Q: The target is the carrier domain of fusarin C synthetase from Gibberella fujikuroi: KPLTETQERLKLGWLKALPFIDAAIGPDTDFFSAGGNSLRIVSLREYITREFGVTVSVFDLFQASTLGEMAAKIDGST

The starting binder is an antibody Fv: VH: QVQLVQSGAEVKKPGASVKVSCKASGYTFTNYDMHWVRQAPGQGLEWMGYIIPVYGFTNYHQNFKDRVTMTRDTSISTAYMELSRLRSDDTAVYYCARFGSKETREAKEAPWGQGTTVTVSS VL: DIVMSQSPSSLSASVGDRVTITCKSSQSLYDSFLNKNFLAWYQQKPGKSPKLLIYWASTRESGVPDRFSGSGSGTDFTLTISSLQPEDFATYYCQQDYKGLTFGQGTKLEIK

Predicted starting complex, target first:
């Protein structure tokens, strides 16, 4: 199943925040299971702010940690 | 005041298991990863792994992955680390710790627990 | 693992001295997206838990005296204590969390 536009744009941020990831990233992929941590989530939040122009907290991202959940959080904030 | 309070000292025989608890207070437990670090007598700090409390996801260092289990109970804001098949070189102080930058923390501090001494002797 | 090598392993100094401790990583810790190095410094006194001093190579944690400073980028980092105080007797560790997490072996600072 193809990623949504928001998911595709968000995936680019994930690849930058997780530079050593070697697994495929899909909607159900979890940022922390993929090797993320609280410092990497800060990097991702900065990307989201710049790329999407929305404000999400680090804590929102920690609680909505799959690609799909994060994309939905971003879409709901616009 | 952010605190991590660990369970008390343990004395174990080789081959046994130990389970150390770490109760968090002063912040939202499920918003942060929780790490475990040990320190053998007179030695440096050795990272063992972490758990993501909201979902229970874990990431273990290669040296421990076959013997360590990290769990949590979110209803009481408590993380656990269990190390099995103990041997004498597992004698150490075991710490829980919350790492991260100031920007990721509800509170200012990056707390460590007070440490739990585990002694493995025959 | 990213290997963290500290130098020196131990040193003695007098109150008021300027002290430097170096830390070298086997891989770059620089994240170009945040423009930060994923390097922290910890202080540990005998019988106590480690205490965070510096994160992102050069940012001082709240409550840490300004005589502590961090510098460096990429693979080479330095912790400096500009005027050593009696309470600075401790072991100092660098720590990376760029990929996984590892600590340096420690530097024991003794006060003459």

A: All structures and effects on binding described here are computed predictions, not laboratory measurements.

Q: The first step is L:F38E, with the binder's light (L:) and heavy (H:) chains each numbered sequentially. What happens?

A: Predicted affinity decreases. L:F38, in CDR-L1, only grazes target R40, and with glutamate there the binder has no reliable placement on the target. An acid near an arginine might look attractive, but the result suggests that the hydrophobic ring is more useful here. The starting design remains the reference, the best design so far on which each edit is made.

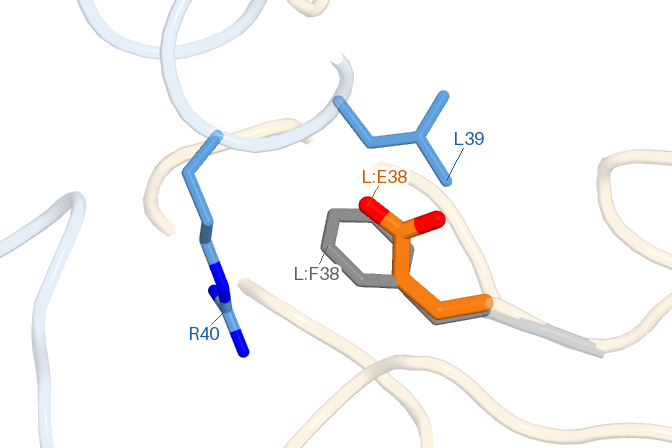
L:F38E is shown with the old side chain in gray, the new one in orange, and target L39 and R40 in blue. These views use one predicted model apiece and draw its polar contacts as dashes; only those that persist from model to model count as bonds in the text.

Q: What about H:I52F, in CDR-H2?

A: It comes out behind in the prediction, so isoleucine stays. H:I52 rests against target F32 and F62, whereas the variant's position is too uncertain to assign contacts. Phenylalanine is also hydrophobic, but its larger, rigid ring may not fit beside those aromatics.

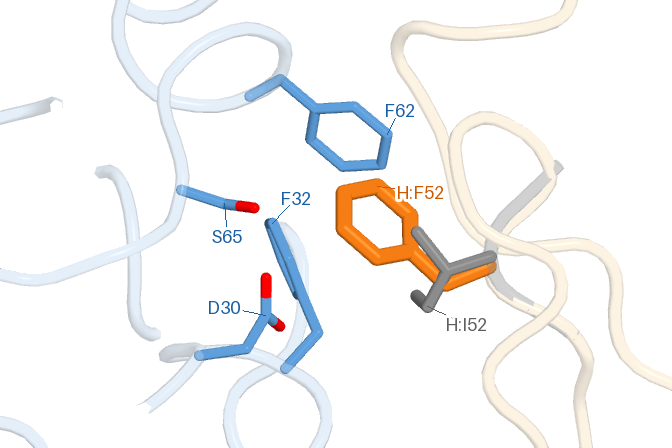
H:I52F is shown with target D30, F32, F62 and S65.

Q: How does H:G100Q, in CDR-H3, fare?

A: Predicted binding is essentially unchanged, and the reference keeps glycine. H:G100 brushes target L39, while glutamine finds no lasting partner. Elsewhere, H:D33 gains a hydrogen bond to the backbone of target S38, but H:E106 loses contact with target F59, as does L:Y98 with target F20. These changes may roughly cancel.

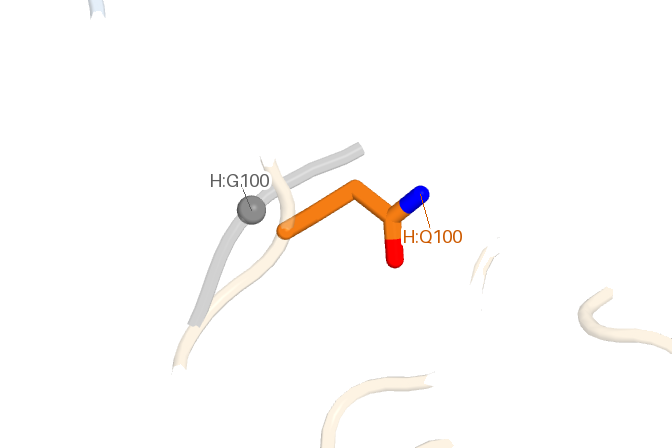
H:G100Q is shown with no target residue close enough to draw.

Q: And H:E106R, in the same loop?

A: Predicted affinity is lower, and the edit is dropped. H:E106 lies against target F59, but arginine leaves no dependable model of the complex. The reversed charge or the longer side chain could be responsible.

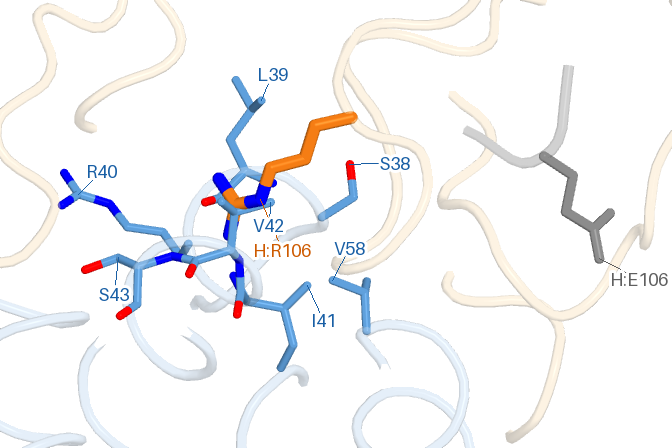
H:E106R is overlaid on the earlier complex, with target S38 through S43 and V58.

Q: What does H:V54G do in CDR-H2?

A: Predicted affinity increases, making this the new reference. Valine lightly touches target F62 and Q63, and glycine keeps only a faint contact with the former. The binder shifts, so that H:D33 gains a hydrogen bond to the backbone of target S38 and L:Y98 meets target P19. In exchange, H:N31 and H:E106 lose their packing against target F59, and H:Y55 loses its bond to the backbone of target Q63. Removing the branched side chain may let the loop settle more favorably.

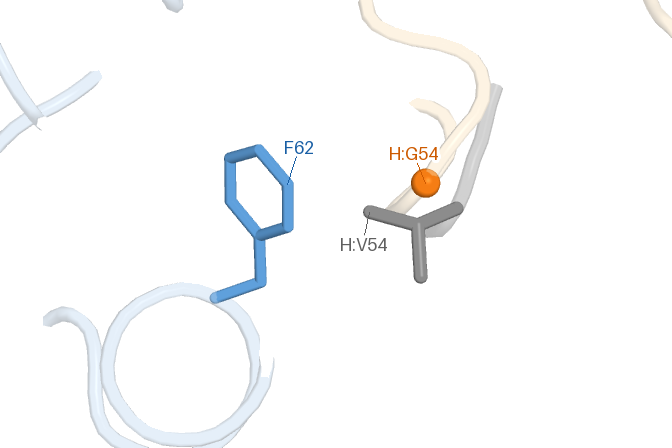
H:V54G is shown beside target F62.

Q: What comes of L:F38V?

A: Predicted binding is reduced, so phenylalanine is retained. In the current reference, its ring sits against target L39 and R40. Valine makes no consistent contact, although L:L34 picks up target L39. Together with the glutamate result, this suggests that the position needs a large hydrophobic side chain to reach the target helix.

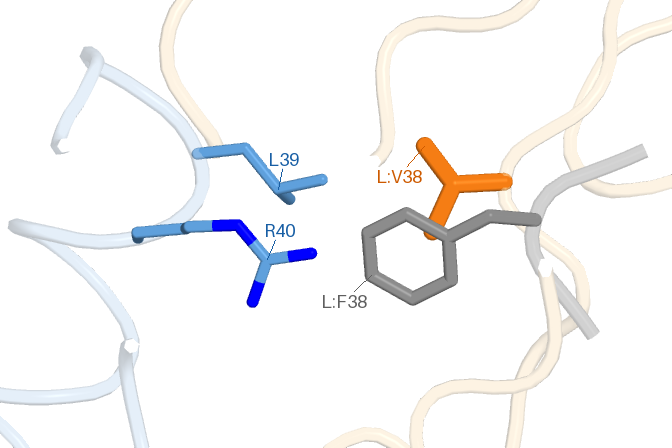
L:F38V is shown with target L39 and R40.

Q: How about H:D33Q, in CDR-H1?

A: Predicted affinity decreases sharply, and the reference stands. H:D33 nestles against target S38 and hydrogen-bonds to both its side chain and its backbone. With glutamine, the binder cannot be placed reliably. A short carboxylate suits a serine hydroxyl and a backbone amide at the start of a helix, and a longer, neutral side chain probably cannot reproduce that fit.

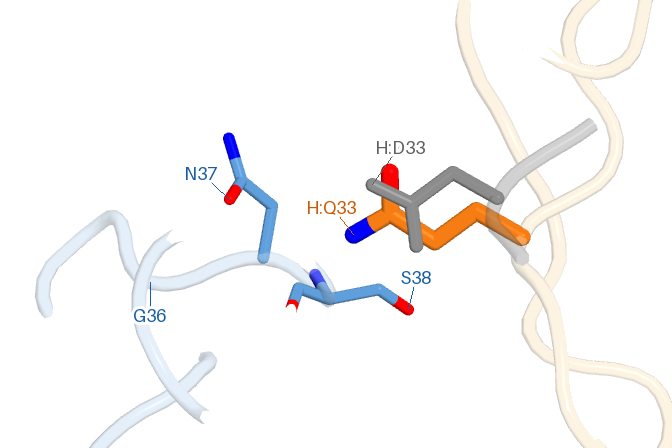
H:D33Q is overlaid on the earlier complex, with target G36, N37 and S38.

Q: What follows from H:K102G, in CDR-H3?

A: The variant comes out behind in the prediction and is set aside. Lysine has no persistent target contact, and glycine only skims target L39, so the contacts do not explain the loss. Glycine may make this loop too flexible.

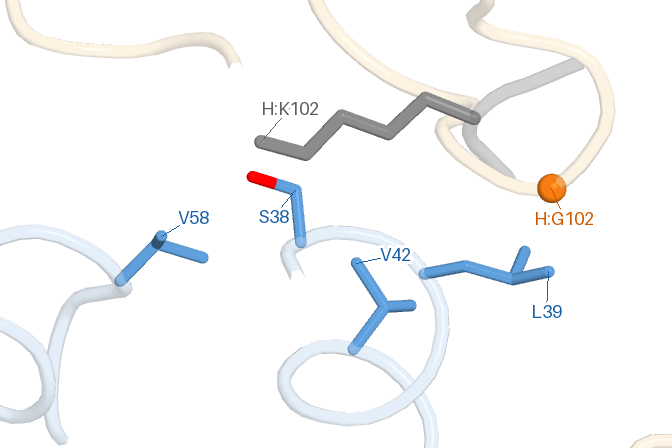
H:K102G is shown with target S38, L39, V42 and V58.

Q: This step combines H:T30V in CDR-H1 with L:Y98K in CDR-L3. What is the result?

A: Predicted affinity is far lower, and neither edit is kept. H:T30 only grazes target F62, while L:Y98 leans on target P19 and hydrogen-bonds through its own backbone to target R40. The variant has no trustworthy placement. Replacing an aromatic ring with a positive charge near an arginine is a plausible cause, but the effects of the two edits cannot be separated.

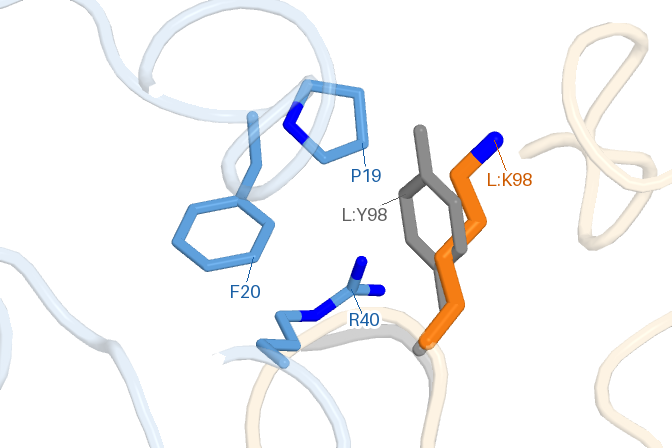
L:Y98K is overlaid on the earlier complex, with target P19, F20 and R40.

Q: What does H:R105I do in CDR-H3?

A: Predicted binding is improved, and this becomes the reference. Neither arginine nor isoleucine keeps a contact with the target, though H:Y55 gains a hydrogen bond to target S65. The benefit seems indirect, perhaps arising from loop shape or the removal of a positive charge.

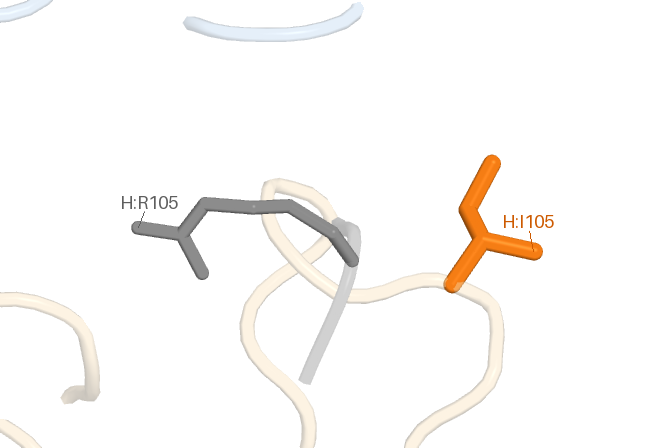
H:R105I is shown with no target residue near enough to include.

Q: How do H:Y55F in CDR-H2 and L:F33L in CDR-L1 fare together?

A: Predicted affinity stays about level, so the reference does not change. H:F55 keeps the tyrosine's contacts with target F32 and F62, but without the hydroxyl it rests against target S65 instead of hydrogen-bonding to it. L:L33 retains target K16, S43 and Y47, adds target A17, and bonds through its backbone to target R50.

Elsewhere, H:N31 regains target F59, L:D31 hydrogen-bonds to target S43, and L:L34 meets target V42. These gains may be offset by the lost hydroxyl.

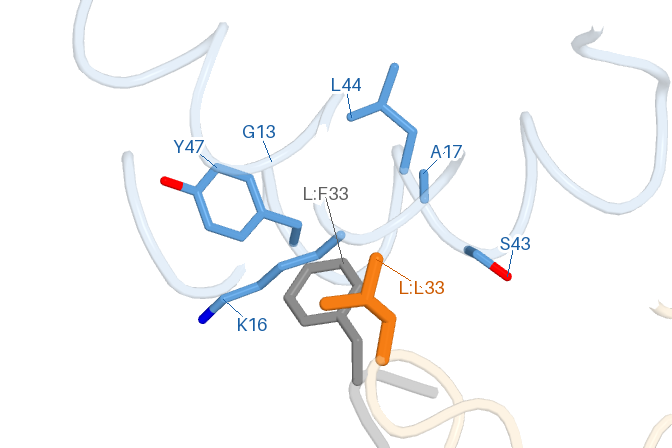
L:F33L is shown with target G13, K16, A17, S43, L44 and Y47.

Q: And L:F33L paired with H:F57I, in CDR-H2?

A: That pair comes out ahead in the prediction, and both edits enter the reference. H:F57 contacts target F32 and S33, while isoleucine keeps only the former. L:L33 again adds target A17 to its contacts, perhaps because leucine fits more easily between the target helices.

H:N31 again meets target F59 and L:D31 bonds to target S43, while H:Y55, still carrying its hydroxyl, gains a hydrogen bond to the backbone of target F62. Neither edit appears alone, so the credit belongs to the pair.

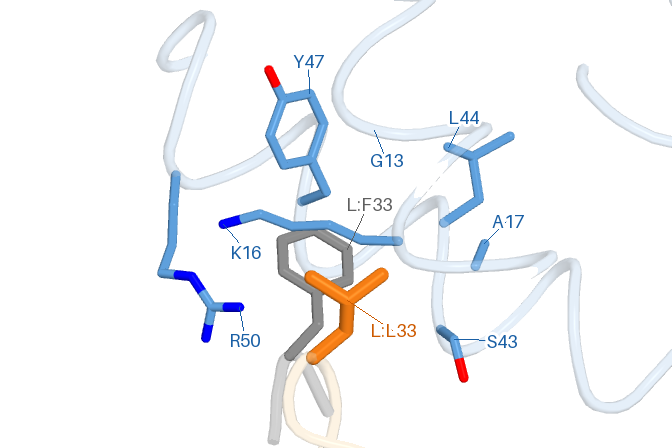
L:F33L is shown among target residues including K16, A17, S43, Y47 and R50.

Q: What does H:D33Q do on this reference?

A: Predicted binding is again greatly reduced, and aspartate stays. H:D33 still holds the side chain and backbone of target S38, and glutamine again leaves the binder's position unresolved. The edits adopted in between do not appear to relax this requirement.

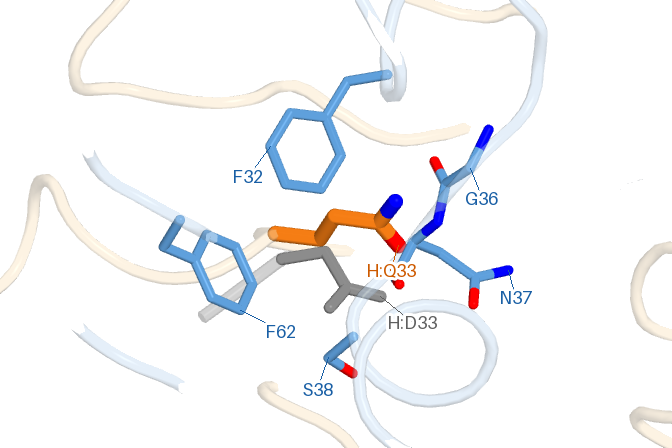
H:D33Q is overlaid on the earlier complex, with target F32, G36, N37, S38 and F62.

Q: What about a smaller residue there, H:D33A?

A: It falls far behind in the prediction and is discarded. Alanine's side chain cannot hydrogen-bond to target S38, and the binder sits differently, with H:A33 just brushing target P19 and I21. Since both a longer and a shorter replacement fare badly, the aspartate's charge and geometry probably help anchor the binder.

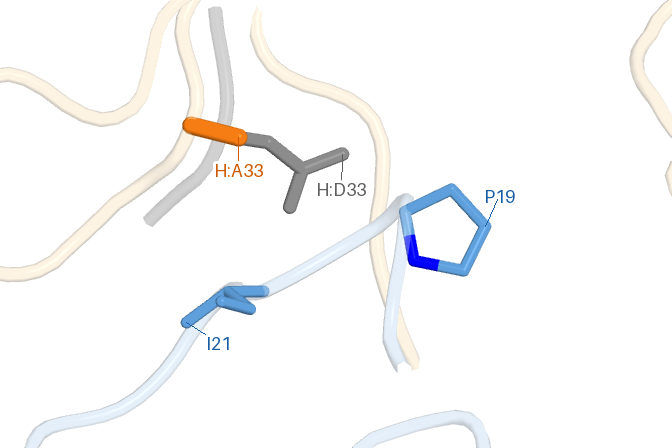
H:D33A is shown with target P19 and I21.

Q: How does H:E106F turn out?

A: Predicted affinity is much lower, so glutamate remains. In this reference H:E106 only grazes target F59, and phenylalanine finds no stable partner. Meanwhile, H:Y55 loses its contact with target F32 and both its packing and its hydrogen bond at target S65. Arginine is also disfavored here, so glutamate may support the interface indirectly, but its own contacts do not explain so large a loss.

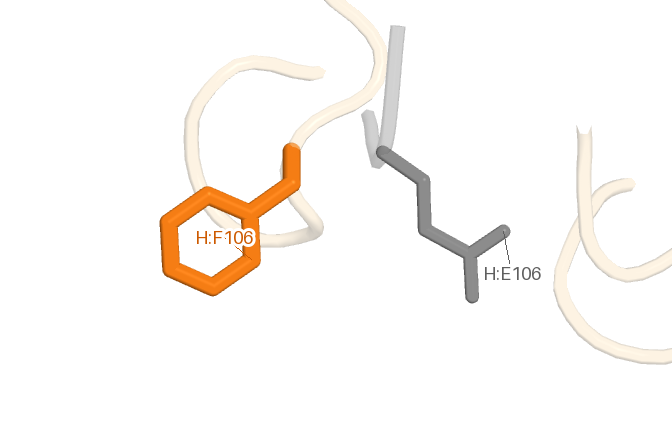
H:E106F is shown with no target residue within drawing distance.

Q: Which design is best overall?

A: The one carrying H:V54G, H:F57I, H:R105I and L:F33L. Its predicted affinity is far higher than that of the start, and its interface is modelled with confidence. Its sequence is: VH: QVQLVQSGAEVKKPGASVKVSCKASGYTFTNYDMHWVRQAPGQGLEWMGYIIPGYGITNYHQNFKDRVTMTRDTSISTAYMELSRLRSDDTAVYYCARFGSKETIEAKEAPWGQGTTVTVSS VL: DIVMSQSPSSLSASVGDRVTITCKSSQSLYDSLLNKNFLAWYQQKPGKSPKLLIYWASTRESGVPDRFSGSGSGTDFTLTISSLQPEDFATYYCQQDYKGLTFGQGTKLEIK

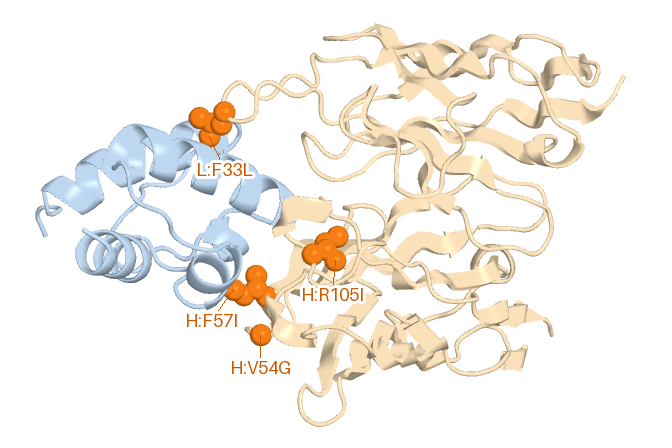
The whole final complex is shown with the target in pale blue, the binder in pale orange, and the side chains that differ from the start as orange spheres.

Q: What does this target want from a binder?

A: The predictions favor a polar anchor flanked by hydrophobic contacts. The anchor is H:D33 at target S38, with H:Y50 hydrogen-bonding to the backbone of target G35 and G36 nearby. On one side, H:I52, H:I57 and H:Y55 gather around target F32, and the tyrosine also bonds to target S65 and the backbone of target F62 and Q63. H:N31 meets target F59, and H:T104 contacts target V42 and V58.

On the other side, L:L33 and L:L34 lie along the target helices, L:F38 covers target L39 and R40, and L:Y98 rests against target P19 and F20. The acidic L:D31 forms a salt bridge with target R40.

At the margins, the predictions prefer H:G54 to valine and H:I105 to arginine. They argue against replacing H:D33, putting a ring in place of H:I52, shrinking or charging L:F38, changing H:K102 to glycine, giving up H:E106 for a bulkier residue, or combining H:T30V with L:Y98K.